# Side-chain edits at a nanobody interface with ThiS

The site on the thiamine biosynthesis protein ThiS from Thermodesulfobacteriota posed a mixed chemical problem. Nonpolar side chains lay among charged groups and loop backbone, so a nanobody had to cover greasy surface without leaving buried polar atoms unpaired.

Target sequence: MRITVNGQPETTTARTIDQLIFGKGLIPERLVVEHNRVVVPQAQWPDSQLQEDDVLELLSFVGGG

Starting nanobody: EVQLVESGGRLVRTGGSLRLSCAASGDISRIVISGWFRQAPGKEREVVAEINLIYDFPWHADFVKGRFTISRDNAKNTVYLQMNSLKPEDTAVYYCAAFVIRPDGNRVVHWGQGTQVTVSS

Folding the sequences together gives this model.
């Protein structure tokens, strides 16, 4: 499945937001996730299905500041 | 614009306690994460704690777990850092930060001016 994460195209086998986030080894407590421009709470990630061409933003304080 | 004002930094003795405050003003409805960072002289700025303001979801760096607690008061638009069991190595300027999603979709981090915490032996 092809999706866009933080503006970059990638191919994933993840079926849910939950699988995508934990597959990337990210710290959930430090993230806000937008799925197709809608904020999705962590409790809903396991039920949030990914589809072809989905756009995700994984938002956190970014290093360098 | 978002403005952040830290307060509460002062001189305290080792083992003491202190509460820092970060008052937010301006267009604050779009702040999604607030946090505390610190910078000691000659060292890089490091994250201390964060709080997800959408779900009241705190995170603390390992070096402060059990000693520092981030919290918020929505009625006052203020984020706190409760600092207990202070050590001389906690001496630093503490900065409040806010991660903002603007109406146009742009993401911006706003910083306060800092408040000095000094922990004496």
């Amino acid at each position: 499945m092809r999706i866009t994460v933080n503006g970059q195209p990638e191919t994933t086998t993840a079926r849910t937001i939950d699988q995508l986030i934990f597959g990337k080894g990210l710290i959930p407590e430090r993230l806000v996730v937008e799925h197709n421009r809608v904020v999705v709470p962590q409790a809903q990630w396991p039920d949030s299905q990914l589809q072809e061409d989905d756009v995700l933003e994984l938002l956190s304080f970014v290093g360098g500041g | 614009e978002v403005q952040l004002v830290e307060s509460g930094g002062r001189l305290v003795r080792t083992g003491g306690s202190l509460r820092l405050s970060c008052a937010a003003s301006g267009d604050i409805s779009r702040i999604v994460i607030s946090g505390w960072f610190r910078q000691a002289p000659g060292k890089e700025r490091e994250v201390v704690a964060e709080i997800n303001l959408i779900y009241d979801f705190p995170w603390h760096a390992d070096f402060v777990k059990g000693r520092f607690t981030i919290s918020r008061d929505n009625a006052k638009n203020t984020v706190y850092l409760q600092m207990n069991s202070l050590k001389p190595e906690d001496t630093a300027v503490y900065y409040c930060a806010a991660f903002v999603i603007r109406p146009d979709g742009n993401r911006v981090v706003h910083w306060g001016q800092g408040t000095q915490v000094t922990v004496s032996s």

All structures and binding effects were computed, and none was tested experimentally. Each round edited the incumbent, the best design so far. Numbering is sequential along each chain, with no antibody scheme, and residues belong to the nanobody unless assigned to the target.

## Round 1: I101L+N106S+R107K

I101L+N106S+R107K left predicted affinity about the same. In CDR3, L101 rested on target L59 as isoleucine had, and K107 preserved the salt bridge to target E57. Position 106 made no stable contact in either form. Similar chemistry apparently served the same roles, and the starting design remained the incumbent.

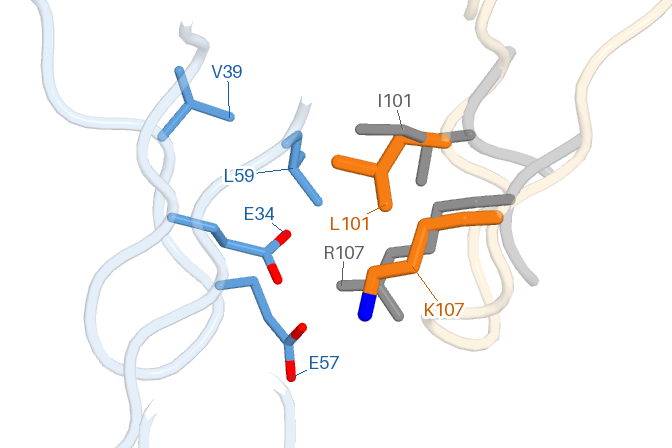
R107K and I101L near target E34, V39, E57 and L59, with old side chains gray, new ones orange and target residues blue. Dashes in these pictures mark polar contacts in a single prediction; the text counts only contacts that most of the models share.

## Round 2: V32T+Y55F

V32T+Y55F came out behind in the prediction. V32 in CDR1 had touched the target's own V32, while Y55 in CDR2 lay against target P41. The variant could not be placed reliably, so its contacts were unknown. Either adding a hydroxyl to a nonpolar contact or removing one from tyrosine could have been costly.

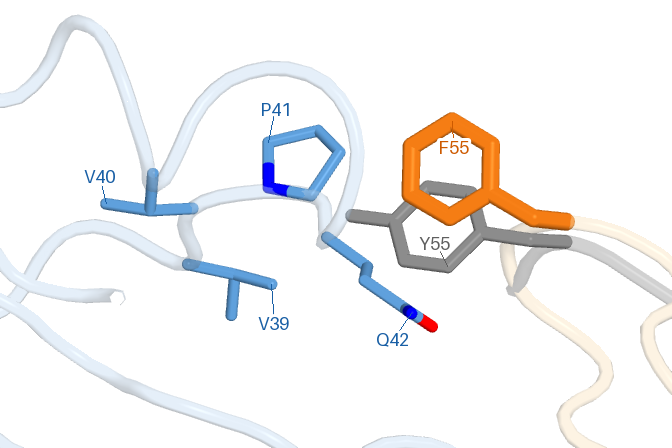
Y55F beside target V39, V40, P41 and Q42.

## Round 3: F57T+I101V

With F57T+I101V, predicted affinity increased. F57 in CDR2 had contacted target E29 and Q42, and threonine retained only the former. V101 still met target L59, while R107 gained a hydrogen bond to the backbone of target L58. A small polar residue may have suited the neighboring glutamate better than a phenyl ring, although neither edit was isolated. Both were carried forward.

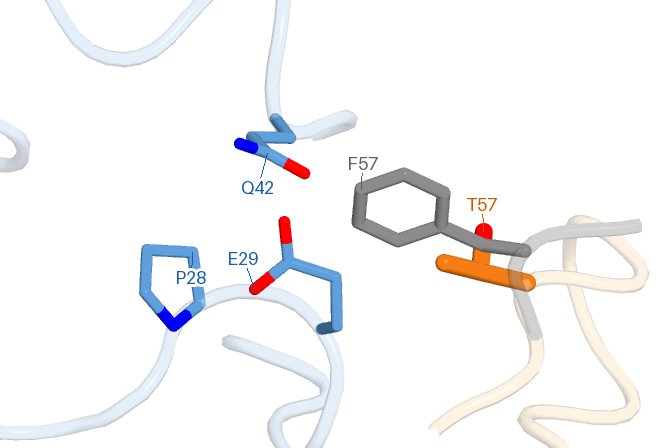
F57T with target P28, E29 and Q42.

## Round 4: N52D+A98W+R107L

Predicted affinity decreased sharply with N52D+A98W+R107L. N52 in CDR2 had hydrogen-bonded to the backbone of target L31, and A98 in CDR3 had grazed target F61. R107 had linked to target N6, E57 and the L58 backbone while lying against target L59. No dependable bound structure emerged. A new charge near backbone, added bulk and lost polar bonds were all possible causes.

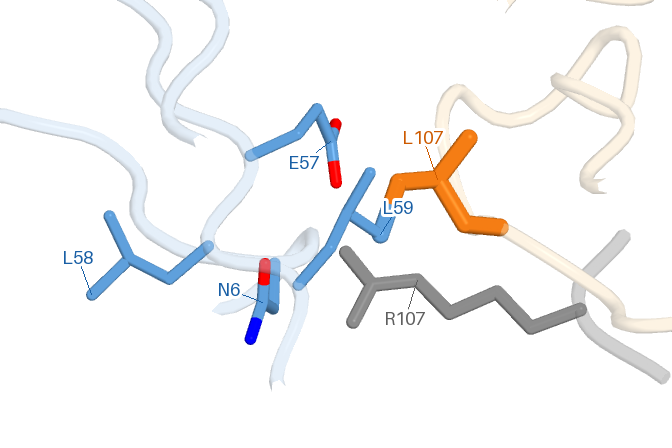
R107L near target N6, E57, L58 and L59.

## Round 5: F99L+R107L

F99L+R107L finished roughly level with the incumbent in the prediction and was not kept. In CDR3, L99 held the phenylalanine's contacts with target S60 and F61 but lost target L59. L107 traded arginine's polar bonds for packing against target L59 and G64. Elsewhere, I33 and Y55 gained contacts as V32, T57 and V101 lost theirs. The salt bridge at 107 thus appeared dispensable, pointing to N52D or A98W in the previous decline.

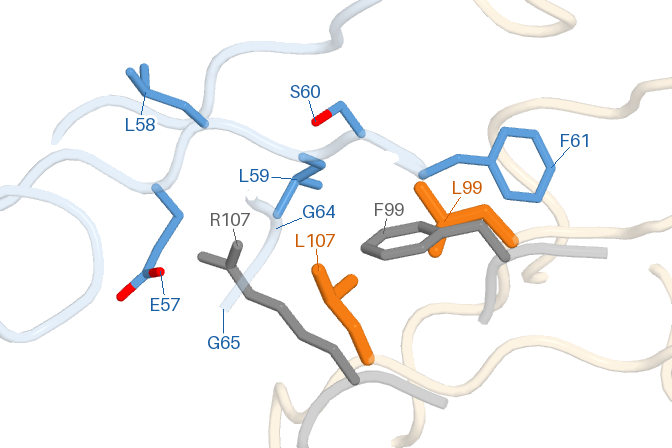
F99L and R107L along target E57 to F61, G64 and G65.

## Round 6: V32R+Y55G+R107L

V32R+Y55G+R107L fell far behind in the prediction, with no reliable placement on ThiS. Arginine put a long, charged chain where valine had met target V32, and glycine removed the ring that had covered target V39 and P41. Because R107L had been tolerated alongside F99L, the other edits were the likelier causes.

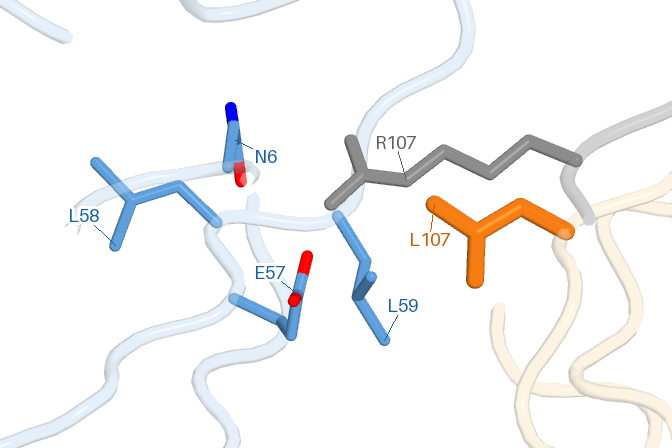
R107L with target N6 and E57 to L59.

## Round 7: F99L+R107K

Predicted affinity was essentially unchanged by F99L+R107K. L99 maintained contact with target L59, S60 and F61. K107 left arginine's partners and hydrogen-bonded to the backbone of target G64, while I33 replaced V32 against target V32. Position 107 seemed able to use alternative partners, and the round 3 design stayed in place.

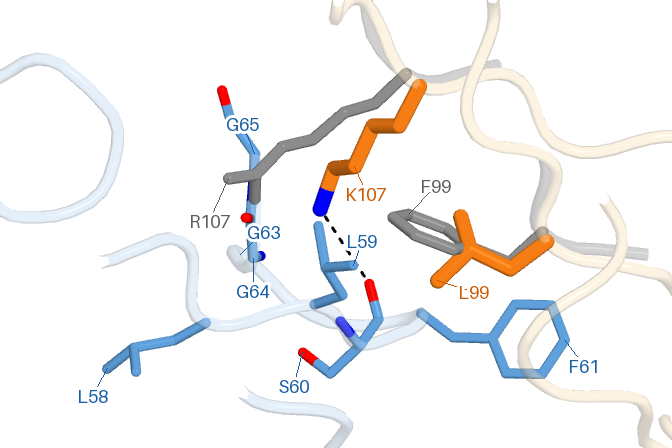
F99L and R107K beside target L58 to F61 and G63 to G65.

## Round 8: E50W+Y55L+A97F

E50W+Y55L+A97F produced a large decrease in predicted affinity. Framework E50 had formed a salt bridge with target R30 and, like A97 in CDR3, had bordered target F61. Y55 had rested on target V39 and P41. The new binding geometry was uncertain, but the edits removed a charge partner, shrank position 55 and may have crowded the target phenylalanine.

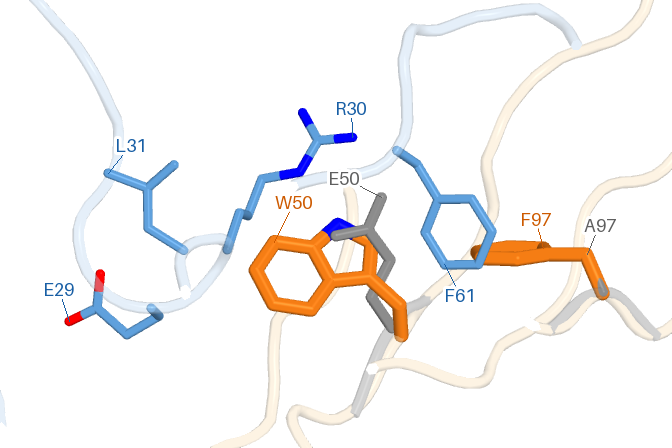
E50W and A97F laid onto the incumbent's pose, near target E29, R30, L31 and F61.

## Round 9: G35W+A98Y

The prediction put G35W+A98Y far behind. G35 in CDR1 and A98 had only brushed target F61, and the variant yielded no trustworthy complex. Light contact need not mean spare room: large rings here could have obstructed the target or disturbed the nanobody's own fold.

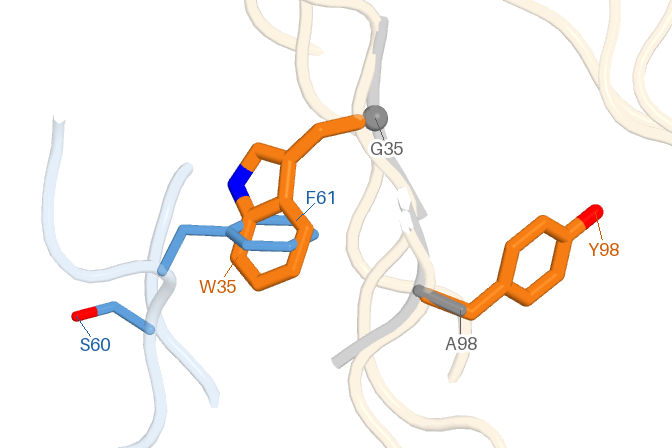
G35W and A98Y superimposed on the incumbent's pose, beside target S60 and F61.

## Round 10: T57A+A97D

Under T57A+A97D, predicted affinity decreased steeply. T57 had contacted target E29 and A97 had touched target F61, but their replacements could not be located with confidence. Burying a carboxylate beside a phenyl ring was a plausible penalty, though trimming the threonine may also have contributed.

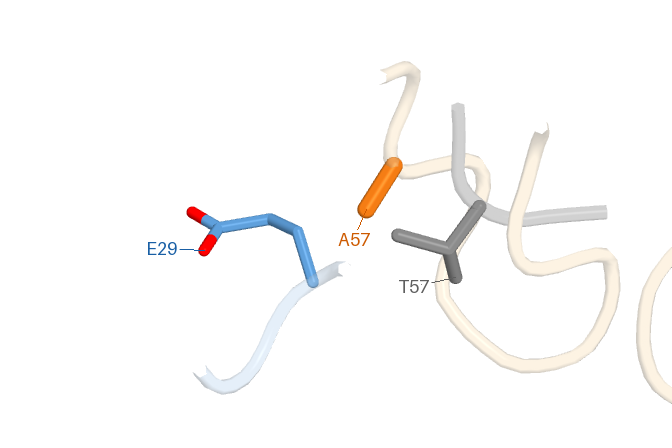
T57A next to target E29.

## Round 11: S34A+P58Y+V101Y

S34A+P58Y+V101Y came out ahead in the prediction and became the incumbent. Where valine had reached only target L59, Y101 also lay against target E34 and E57 and hydrogen-bonded to that E34. Positions 34 in CDR1 and 58 in CDR2 still just skimmed target F61 and E29, respectively.

Y55 gained packing with target V32 and hydrogen bonds to the backbone of target V33 and V40, while R107 lost contact with target L59. The ring and hydroxyl of Y101 plausibly suited a leucine flanked by glutamates, but the edits were not tested separately.

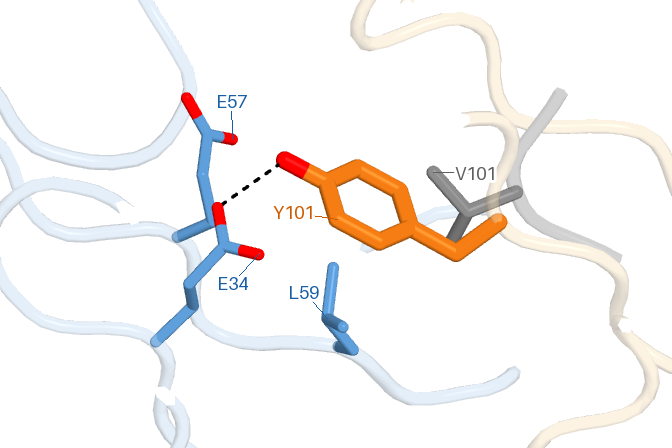
V101Y among target E34, E57 and L59.

## Round 12: V32R+A34S

V32R+A34S decreased predicted affinity. Valine's packing against target V32 gave way to glancing arginine contacts with target V32, E34 and L59. I33 picked up target V32, but Y101 lost its hydrogen bond to target E34. The restored S34, like alanine, scarcely reached target F61. Arginine may have unsettled the patch around Y101, although a cost from serine could not be excluded.

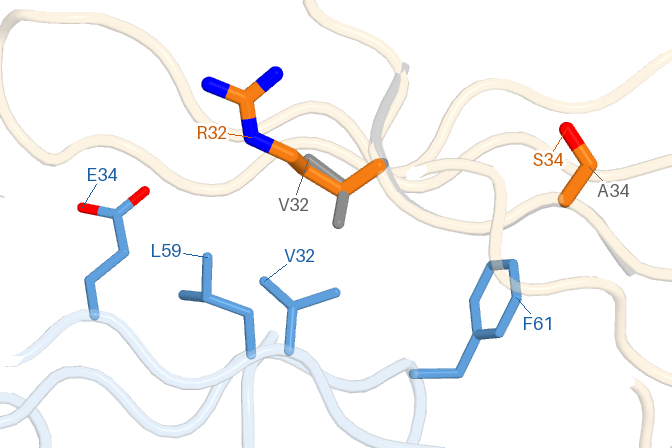
V32R and A34S with target V32, E34, L59 and F61.

## Round 13: A97W+R107L

A97W+R107L landed far behind in the prediction, and its bound arrangement was unresolved. Leucine could not reproduce arginine's polar bonds to target N6, E57 and L58, but that loss had been tolerated in round 5. Suspicion fell more on tryptophan, which probably exceeded the space alanine had occupied beside target F61.

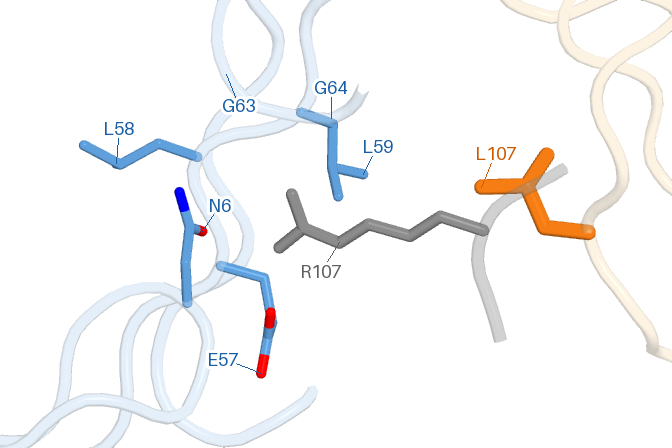
R107L overlaid on the incumbent's pose, near target N6, E57 to L59, G63 and G64.

## Round 14: A98D+R107T

A large decrease in predicted affinity followed A98D+R107T. D98, like alanine, made only marginal contact with target F61. T107 lost arginine's polar network and its contact with target G64, and hardly reached target L59. Threonine may have been too short to supply replacement packing, and aspartate may have been poorly accommodated at the base of CDR3.

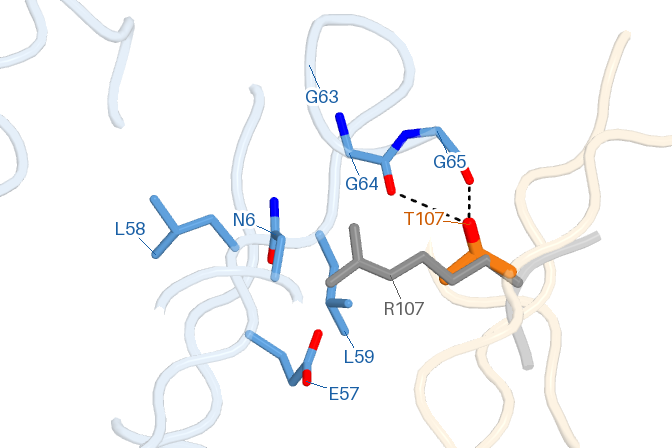
R107T beside target N6, E57 to L59 and G63 to G65.

## Round 15: Y55L+R107L

Y55L+R107L came out far behind in the prediction, without a credible bound model. Y55 had nestled among target V32, V40, P41, Q42 and W45, hydrogen-bonding to the backbone of target V33 and V40. Leucine offered neither a broad ring nor a hydroxyl. Given round 5, this seemed a likelier cause than losing arginine's bonds at 107.

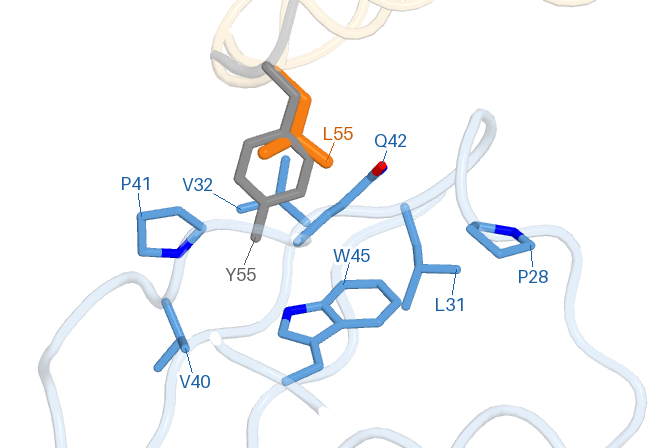
Y55L laid onto the incumbent's pose, among target P28, L31, V32, V40 to Q42 and W45.

## Round 16: F99L+R107L

Applied to the round 11 incumbent, F99L+R107L increased predicted affinity and was kept. L99 retained target S60 and F61 while giving up target L59 and G64, both of which L107 covered in place of making arginine's polar bonds. I33 gained target L31, N52 added a hydrogen bond to the backbone of target E29, and V32 lost target V32.

The same pair had been neutral in round 5, so its value depended on the surrounding sequence. One possible reason was that Y101 stayed on target L59, whereas V101 had lost that contact.

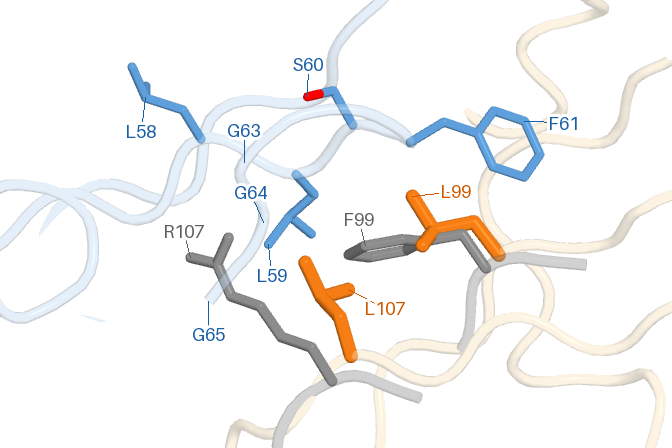
F99L and R107L near target L58 to F61 and G63 to G65.

## The design carrying S34A+F57T+P58Y+F99L+I101Y+R107L

The round 16 design was the best overall. It came out far ahead of the start in the prediction, with a confidently modeled interface.

Final nanobody: EVQLVESGGRLVRTGGSLRLSCAASGDISRIVIAGWFRQAPGKEREVVAEINLIYDTYWHADFVKGRFTISRDNAKNTVYLQMNSLKPEDTAVYYCAALVYRPDGNLVVHWGQGTQVTVSS

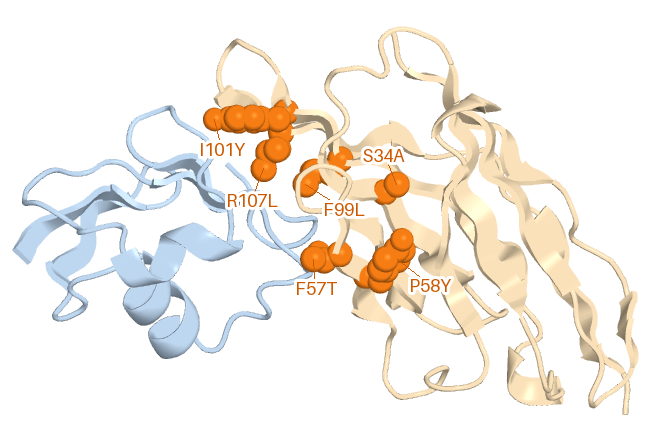
The final complex, with ThiS pale blue, the nanobody pale orange and side chains that differ from the start as orange spheres.

## What the predictions favored against ThiS

The predictions favored a largely nonpolar enclosure for target F61, built from I33, F37, A97, L99 and V109, with E50 alongside pairing with target R30. Small residues remained at 35, 97 and 98, and every variant placing an aromatic or acidic side chain among them fell far behind, always in combination with other edits.

Around that center, the favored side chains combined packing with hydrogen bonding. Tyrosine at 55 engaged the surface around target P41 and nearby backbone, and tyrosine at 101 spanned target E34 and L59. The compact polar residues N52 and T57 bonded to the loop backbone around target E29, while I54 and W59 covered target V32 and R30, respectively. Leucines at 99 and 107 were preferred as a pair once the round 11 edits were present, even at the expense of a salt bridge.

On this evidence, the predictions favored avoiding added bulk or charge beside target F61, polar substitutions at nanobody position 32, and any replacement of Y55.